# Fitting a nanobody to a VOC domain-containing protein

This site on a VOC domain-containing protein posed a mixed chemical problem: hydrophobic side chains lay among charged and polar ones, across several strands and an adjoining helix. A binder had to cover greasy surface without stranding polar groups away from water.

Target sequence: MKILQTLSRLYVNDLTSALEFHEELLGSPAAMRFKIPQIGLELAQIENILLIAGSDEALKPFRSTQATFLVDSLDEFKAYLEEKGAEILRGPNKVPTGKNMTVKHPDGSIVEYVEHSNRPENKK

Starting nanobody: QVQLVESGGGLVQSGDSLRLSCTASGRISSFLGVGWYRQAPGKRRELVADIYWNGVLIYADSVKGRFTISRDNTKDTVYLQMNSLKPEDTAVYYCNARDGLTSPPYWGKGTQVTVSS

Predicted structure:
Amino acid sequence: MKILQTLSRLYVNDLTSALEFHEELLGSPAAMRFKIPQIGLELAQIENILLIAGSDEALKPFRSTQATFLVDSLDEFKAYLEEKGAEILRGPNKVPTGKNMTVKHPDGSIVEYVEHSNRPENKK
Amino acid sequence: QVQLVESGGGLVQSGDSLRLSCTASGRISSFLGVGWYRQAPGKRRELVADIYWNGVLIYADSVKGRFTISRDNTKDTVYLQMNSLKPEDTAVYYCNARDGLTSPPYWGKGTQVTVSS
Repeated sequence: MKILQTLSRLYVNDLTSALEFHEELLGSPAAMRFKIPQIGLELAQIENILLIAGSDEALKPFRSTQATFLVDSLDEFKAYLEEKGAEILRGPNKVPTGKNMTVKHPDGSIVEYVEHSNRPENKK
Repeated sequence: QVQLVESGGGLVQSGDSLRLSCTASGRISSFLGVGWYRQAPGKRRELVADIYWNGVLIYADSVKGRFTISRDNTKDTVYLQMNSLKPEDTAVYYCNARDGLTSPPYWGKGTQVTVSS
């Protein structure tokens, strides 16, 4: 079981300006950008930063989650985390792109764990 | 596949109340969020209310103070209590469930609400 990438979630009100700032700061273009108009959100990933943009109201359900960890096996992480005293707050959910869950670590931090349904590189 | 089944729509008069129900075939507590959208003829589908896994509630401004969303995890059901209905509330109401931010949501088939003056 392996953490493939850790993403810091940054909640902002305007994606365009935040993206310009972070691309210049990090010296790297965004690797991904995604719109979710139904809930008024836009997302962009730059290196290990996940920008989540929307109005304060639209962001309210998501602000408590502090990081996103991309992992190779959600089920193995679930078993490990529960053994270490973490609490599964939501999920696991099986989706077409993989699996996800939200976990409260023993120190009170809240992290979303995401497994992508990938070809051979994501298999154990 | 998750199935969402709405019920409780109908024809009512201005000022009346209705309660919509949405029952999920899976565990409703597992979703990131569950909510209600509506679509009036010739308009885009718009958010009415959402309830999120952590208990956060979101309402459209046009329904605040009149509509209440709630969830019963033992029945895998989300409710929309609609009070003080207005003709402008006339629409097909759709249940929506989201199990991840970047995944396509699930939609019910909708239930018609018609408010006459």

All structures and binding effects here, however plausible, were computed rather than measured. Numbering is sequential along each chain, not an antibody scheme. Each trial was compared with the baseline, the best design up to that point.

## The CDR3 tip and the target's strands

T102L+S103F in the binder was expected to raise affinity. Serine 103 had touched only target V95, whereas phenylalanine also reached T97, G98, K99, N100, V114 and H116. Position 102 traded packing against target F34 for glancing contacts. Burying the ring probably helped, though this trial did not separate the substitutions. Both entered the baseline.

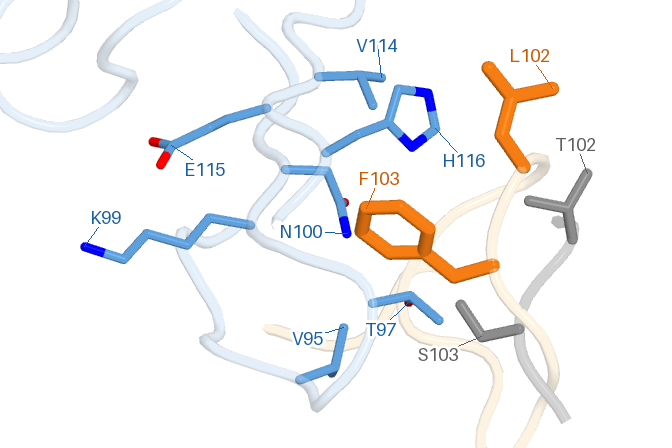
T102L+S103F near target V95, T97 and V114, with old side chains gray, new ones orange and target residues blue. Dashes in these pictures mark polar contacts in a single prediction; only those that persist from model to model count as bonds in the text.

## CDR2, the target helix and neighbouring loops

L57F did essentially nothing to predicted binding. The binder's leucine had only grazed target E57, and phenylalanine made no lasting contact, so the extra bulk apparently had nothing to cover. It was not kept.

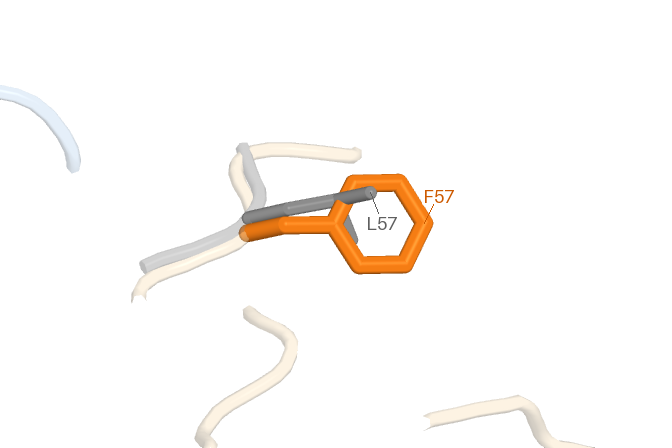
L57F, with no target residue near enough to draw.

The modelled hold of N54P+L102F was far looser than the baseline's, and no reliable complex emerged. Binder N54 had hydrogen-bonded to the backbone of target P61, which proline cannot do. Phenylalanine might also have crowded the space near target F34 and L70. Either could have been responsible, and both were dropped.

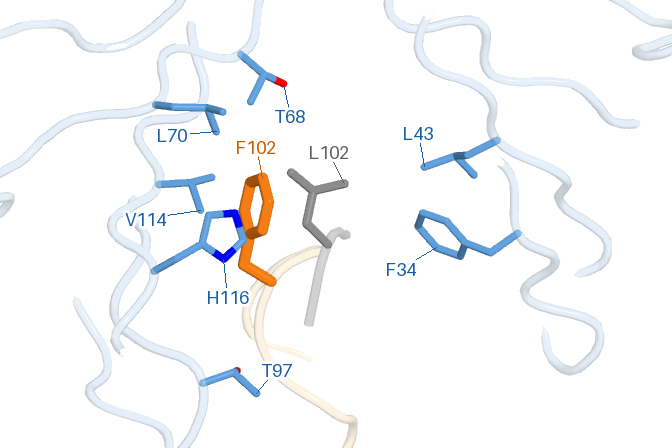
L102F laid onto the earlier design's pose, near target F34, L43 and L70.

D50W+G100Q was predicted to bind far less tightly, again without a trustworthy pose, and was discarded. Binder D50 had brushed target I39, while G100 lay lightly against target N100 and E112. Both substitutions added considerable volume, making crowding a plausible but unconfirmed cause.

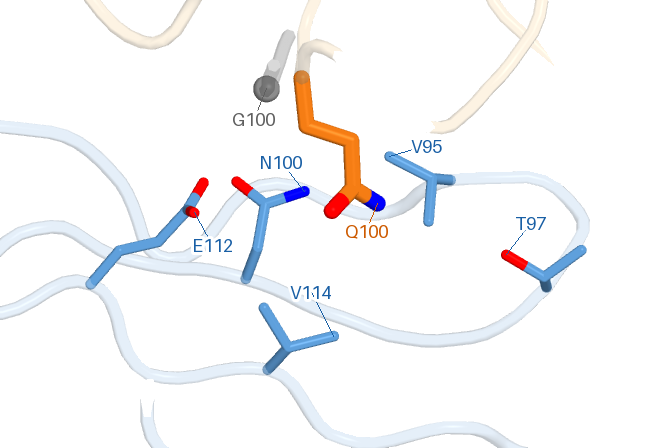
G100Q beside target N100, E112 and V114.

V56D was expected to lower affinity sharply. The binder's valine had rested on K60 and P61 of the target helix, and aspartate kept only P61. A nearby lysine does not guarantee a salt bridge: K60 probably served here as a hydrocarbon surface, against which a carboxylate would be costly to desolvate. Valine stayed.

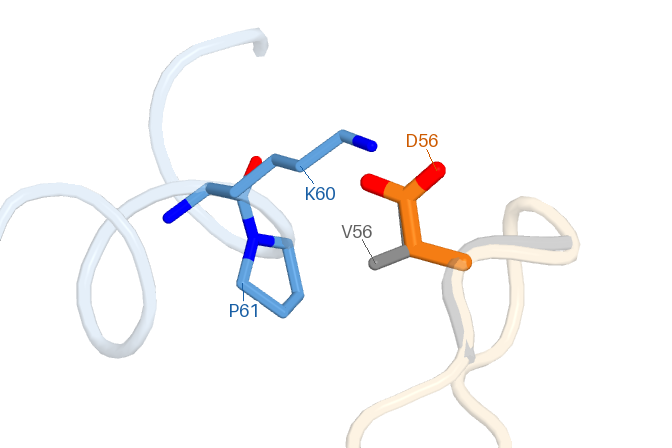
V56D beside target K60 and P61.

S30I+L102R greatly reduced predicted binding and was rejected. In CDR1, isoleucine preserved the backbone hydrogen bond to target R90 and added packing against G91 and N93. Arginine 102 reached target M32, while binder F103 lost target K99. Placing a charge in leucine's largely hydrophobic surroundings seemed the likelier problem, although neither substitution was tested alone.

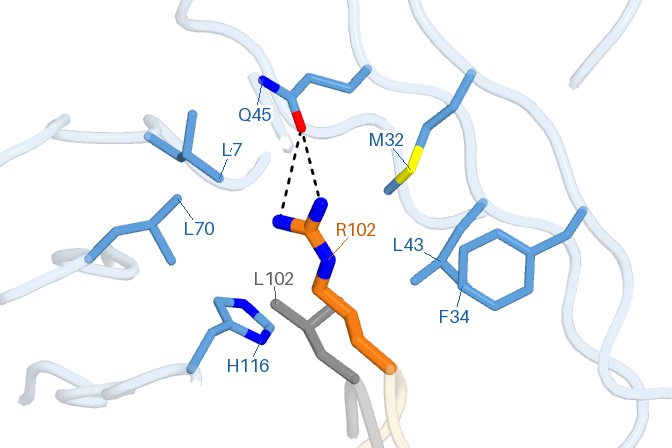
L102R among target M32, F34, L43 and L70.

Y52W+L57R had a much looser computed hold and could not be placed with confidence. Binder Y52 had lain against target P61 and F62, where a larger indole might not have fitted. Arginine 57 added charge at a position that had scarcely met the target. Their effects could not be separated, and the baseline stood.

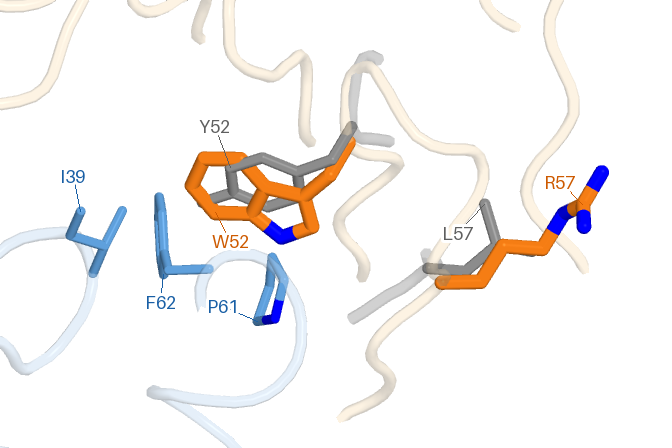
Y52W+L57R with target I39, P61 and F62.

## The CDR3 flanks and the target's loops

R98Q was predicted to bind about as well as the baseline. Glutamine retained arginine's packing against target I39 and added a hydrogen bond to Q38, but binder D99 lost backbone hydrogen bonds to target R90 and N100. Gains and losses may have cancelled, and arginine remained.

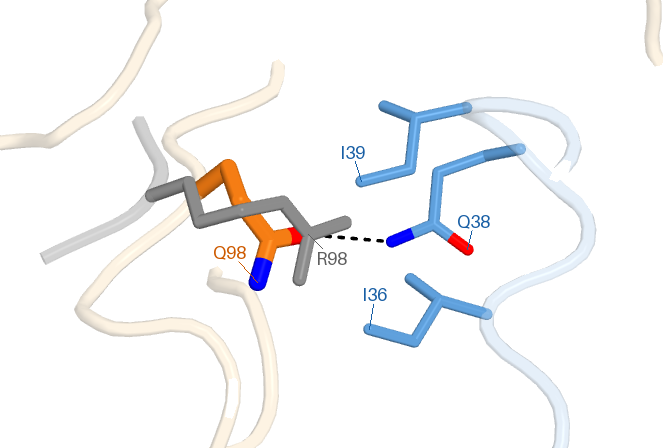
R98Q near target I36, Q38 and I39.

L57I+Y106L was expected to leave affinity intact. Position 57 lost its faint contact with target E57, and leucine 106 only skimmed target V95 and P96, where tyrosine had packed against V95. A new backbone hydrogen bond between binder S30 and target G91 perhaps compensated. Neither substitution was carried forward.

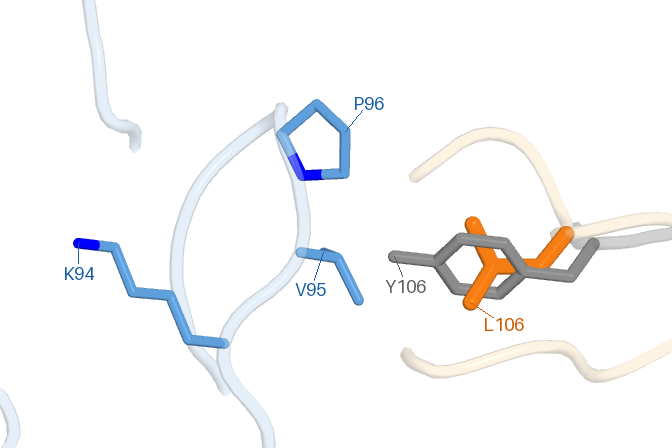
Y106L beside target K94, V95 and P96.

G33A+F103S cut predicted binding severely and was dropped. Binder position 33 made no stable target contact as either residue. At 103, the ring's broad footprint shrank to target V95 alone, and binder D99 also lost side-chain hydrogen bonds to target N93 and N100. The missing ring was the natural suspect, though alanine could have altered CDR1's shape.

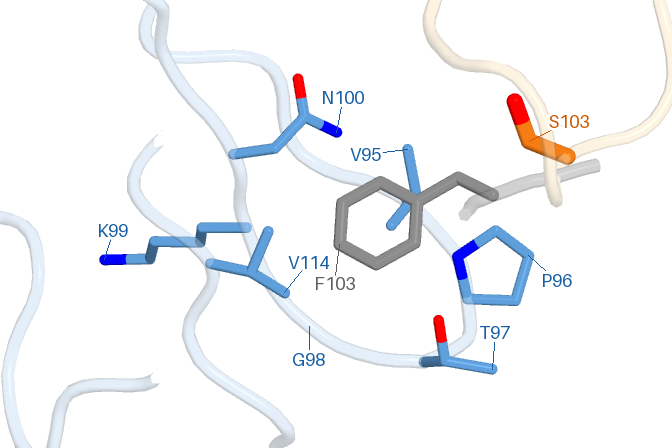
F103S with target V95, T97, N100 and V114.

The modelled hold of F31E+R98K was neither firmer nor looser, so the baseline was unchanged. Glutamate 31 hydrogen-bonded to target N93, which phenylalanine had merely brushed, while binder D99 lost more hydrogen bonding than it gained. Lysine 98 packed against target I39 just as arginine and glutamine had, suggesting that this contact relied on their shared methylene stem.

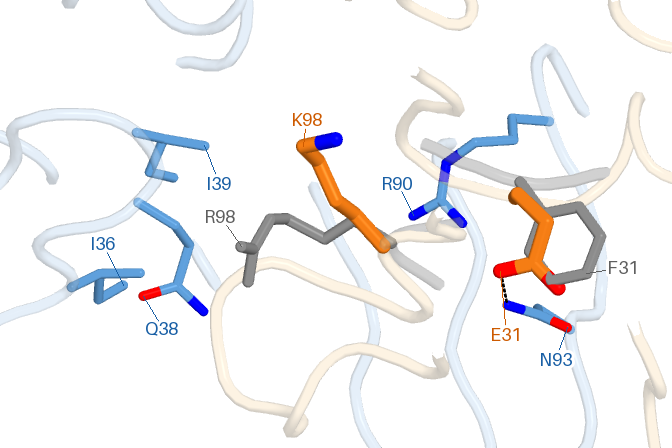
F31E+R98K near target Q38, I39, R90 and N93.

## CDR1 and CDR3 around target R90, N100 and E112

L32E was predicted to bind more tightly and became the baseline. Like leucine, glutamate packed against target F62 and R90, but it also brought a negative charge close to target E112. Binder D99 exchanged its backbone hydrogen bond to R90 for a salt bridge, and binder L101 gained target I52. These shifts, or the nearby positive charge of R90, may have outweighed the repulsion, but the contacts did not fully explain the gain.

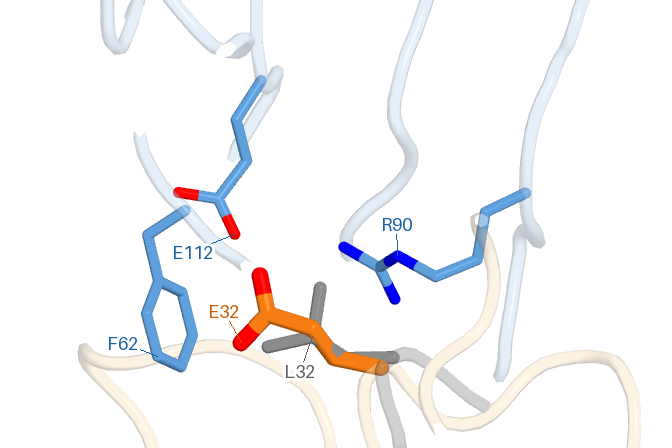
L32E with target F62, R90 and E112.

G100S was expected to leave affinity about where it was. Serine packed against target N100 and hydrogen-bonded to E112, both only grazed by glycine. However, binder D99 lost its backbone bond to N100, and binder V2 lost target V95. A small polar side chain apparently fitted without net benefit, and glycine was retained.

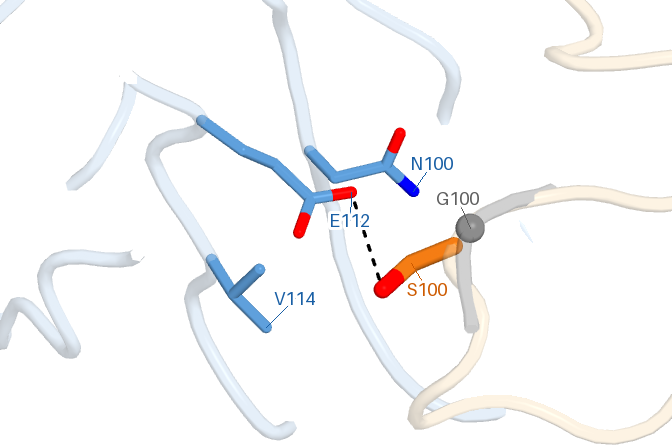
G100S beside target N100, E112 and V114.

F103S alone greatly reduced computed binding. Serine again touched only target V95, giving up T97 through N100, V114 and H116. With no accompanying substitution, this trial tied the loss to position 103, most likely because serine could not cover the surface that the ring had buried. Phenylalanine stayed.

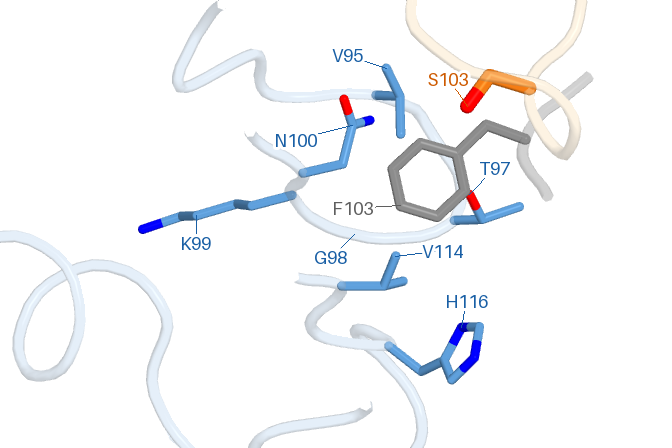
F103S among target V95, T97, V114 and H116.

S30D+D99P had a firmer predicted hold, and both substitutions joined the baseline. Aspartate 30 kept serine's contacts with target R90 and N93 and added G91. Proline 99 gave up the salt bridge to target R90, but its backbone hydrogen-bonded to R90 and N100, and it still packed against V95. Binder F31 also gained V95, while some contacts elsewhere disappeared. Proline may have stiffened CDR3 in a suitable shape, though its contribution was not isolated.

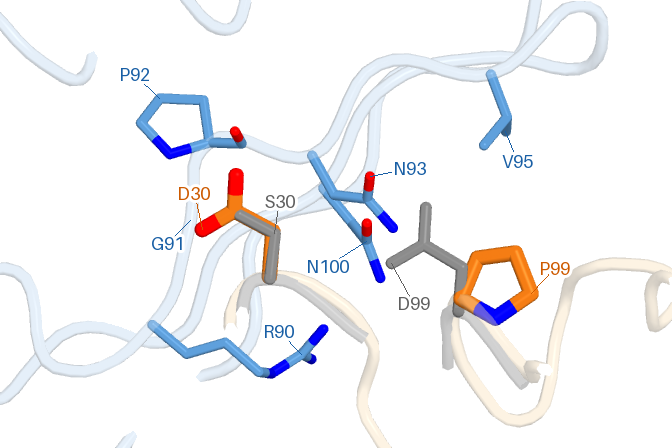
S30D+D99P near target R90, G91, N93, V95 and N100.

## The helix contact and the CDR3 backbone

Y52R was predicted to bind far less tightly and was rejected. Arginine kept target P61 but lost tyrosine's contact with F62. Nearby, binder N54 lost its hydrogen bond to the P61 backbone, and binder V56 lost target K60. The tyrosine ring therefore seemed to help seat CDR2 as a whole against the helix.

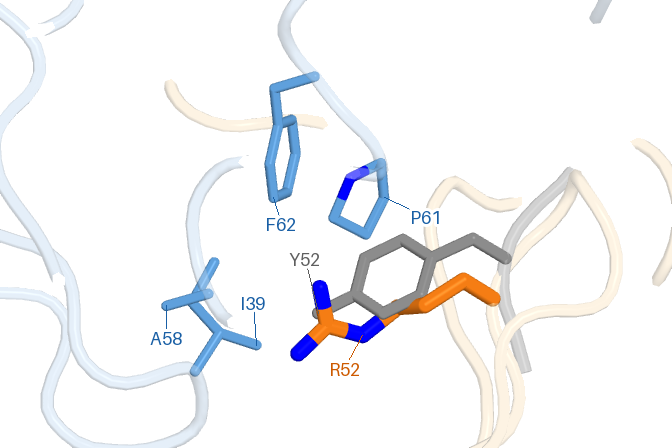
Y52R beside target P61 and F62.

G100P+Y106R was expected to lower affinity steeply, gave no dependable pose and was not kept. Proline next to binder P99 might have forbidden the backbone shape that glycine adopted near target N100 and E112. Arginine also replaced a tyrosine that had covered target V95 and P96, so the cause remained open.

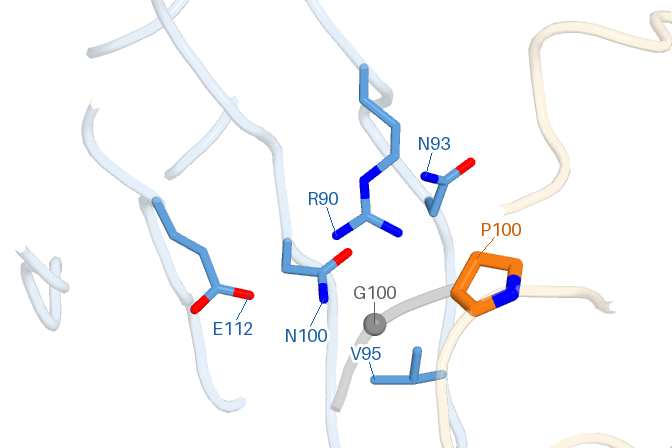
G100P near target R90, N100 and E112.

P99D+L102S strongly reduced predicted binding, leaving the baseline in place. Aspartate 99 hydrogen-bonded to target N93 but lacked proline's backbone bonds to R90 and N100. Serine 102 lost all of leucine's light contacts, and binder L101 and P104 lost target I52 and T97, respectively. Greater loop flexibility and reduced hydrophobic cover could both have contributed.

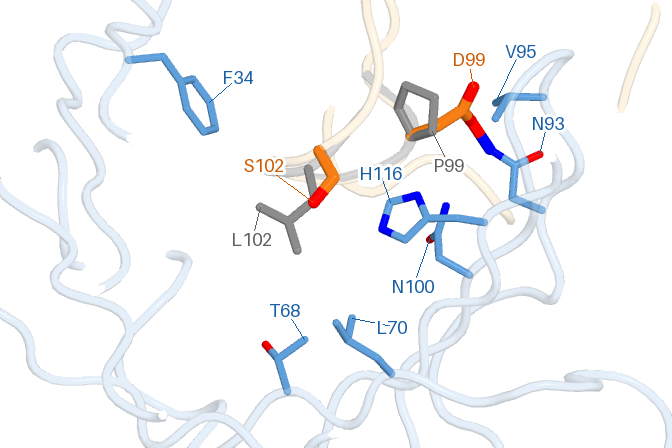
P99D+L102S with target F34, L70, N93, V95 and N100.

## The whole interface

The best design carried S30D+L32E+D99P+T102L+S103F. Its interface was modelled with confidence, and it was predicted to bind far better than the starting nanobody.

Final sequence: QVQLVESGGGLVQSGDSLRLSCTASGRISDFEGVGWYRQAPGKRRELVADIYWNGVLIYADSVKGRFTISRDNTKDTVYLQMNSLKPEDTAVYYCNARPGLLFPPYWGKGTQVTVSS

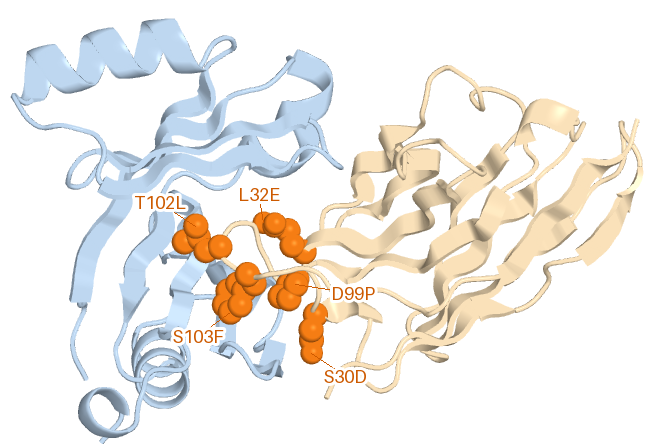
The final complex, with the target pale blue, the binder pale orange and side chains that differ from the start as orange spheres.

The predictions favored two main packing regions: binder F103 spread over target V95, T97, N100 and V114, and aromatic Y52 with nonpolar V56 against the target helix. Single substitutions supported each of these positions. Around them, binder N54 bonded to the helix backbone, while W53 and L101, never varied, supplied further hydrophobic contact.

Near target R90, the predictions favored binder E32 and the combination of D30 with P99. They were also consistent with a small residue at 100 and leucine at 102, although the unfavorable replacements there all came in pairs. Binder positions 31, 57 and 98 tolerated some variation without gain.

The clearest things to avoid were serine at 103, aspartate at 56 and arginine at 52. Extra hydrogen bonds at 31, 98 or 100 brought no predicted advantage, and each came with bonds lost elsewhere.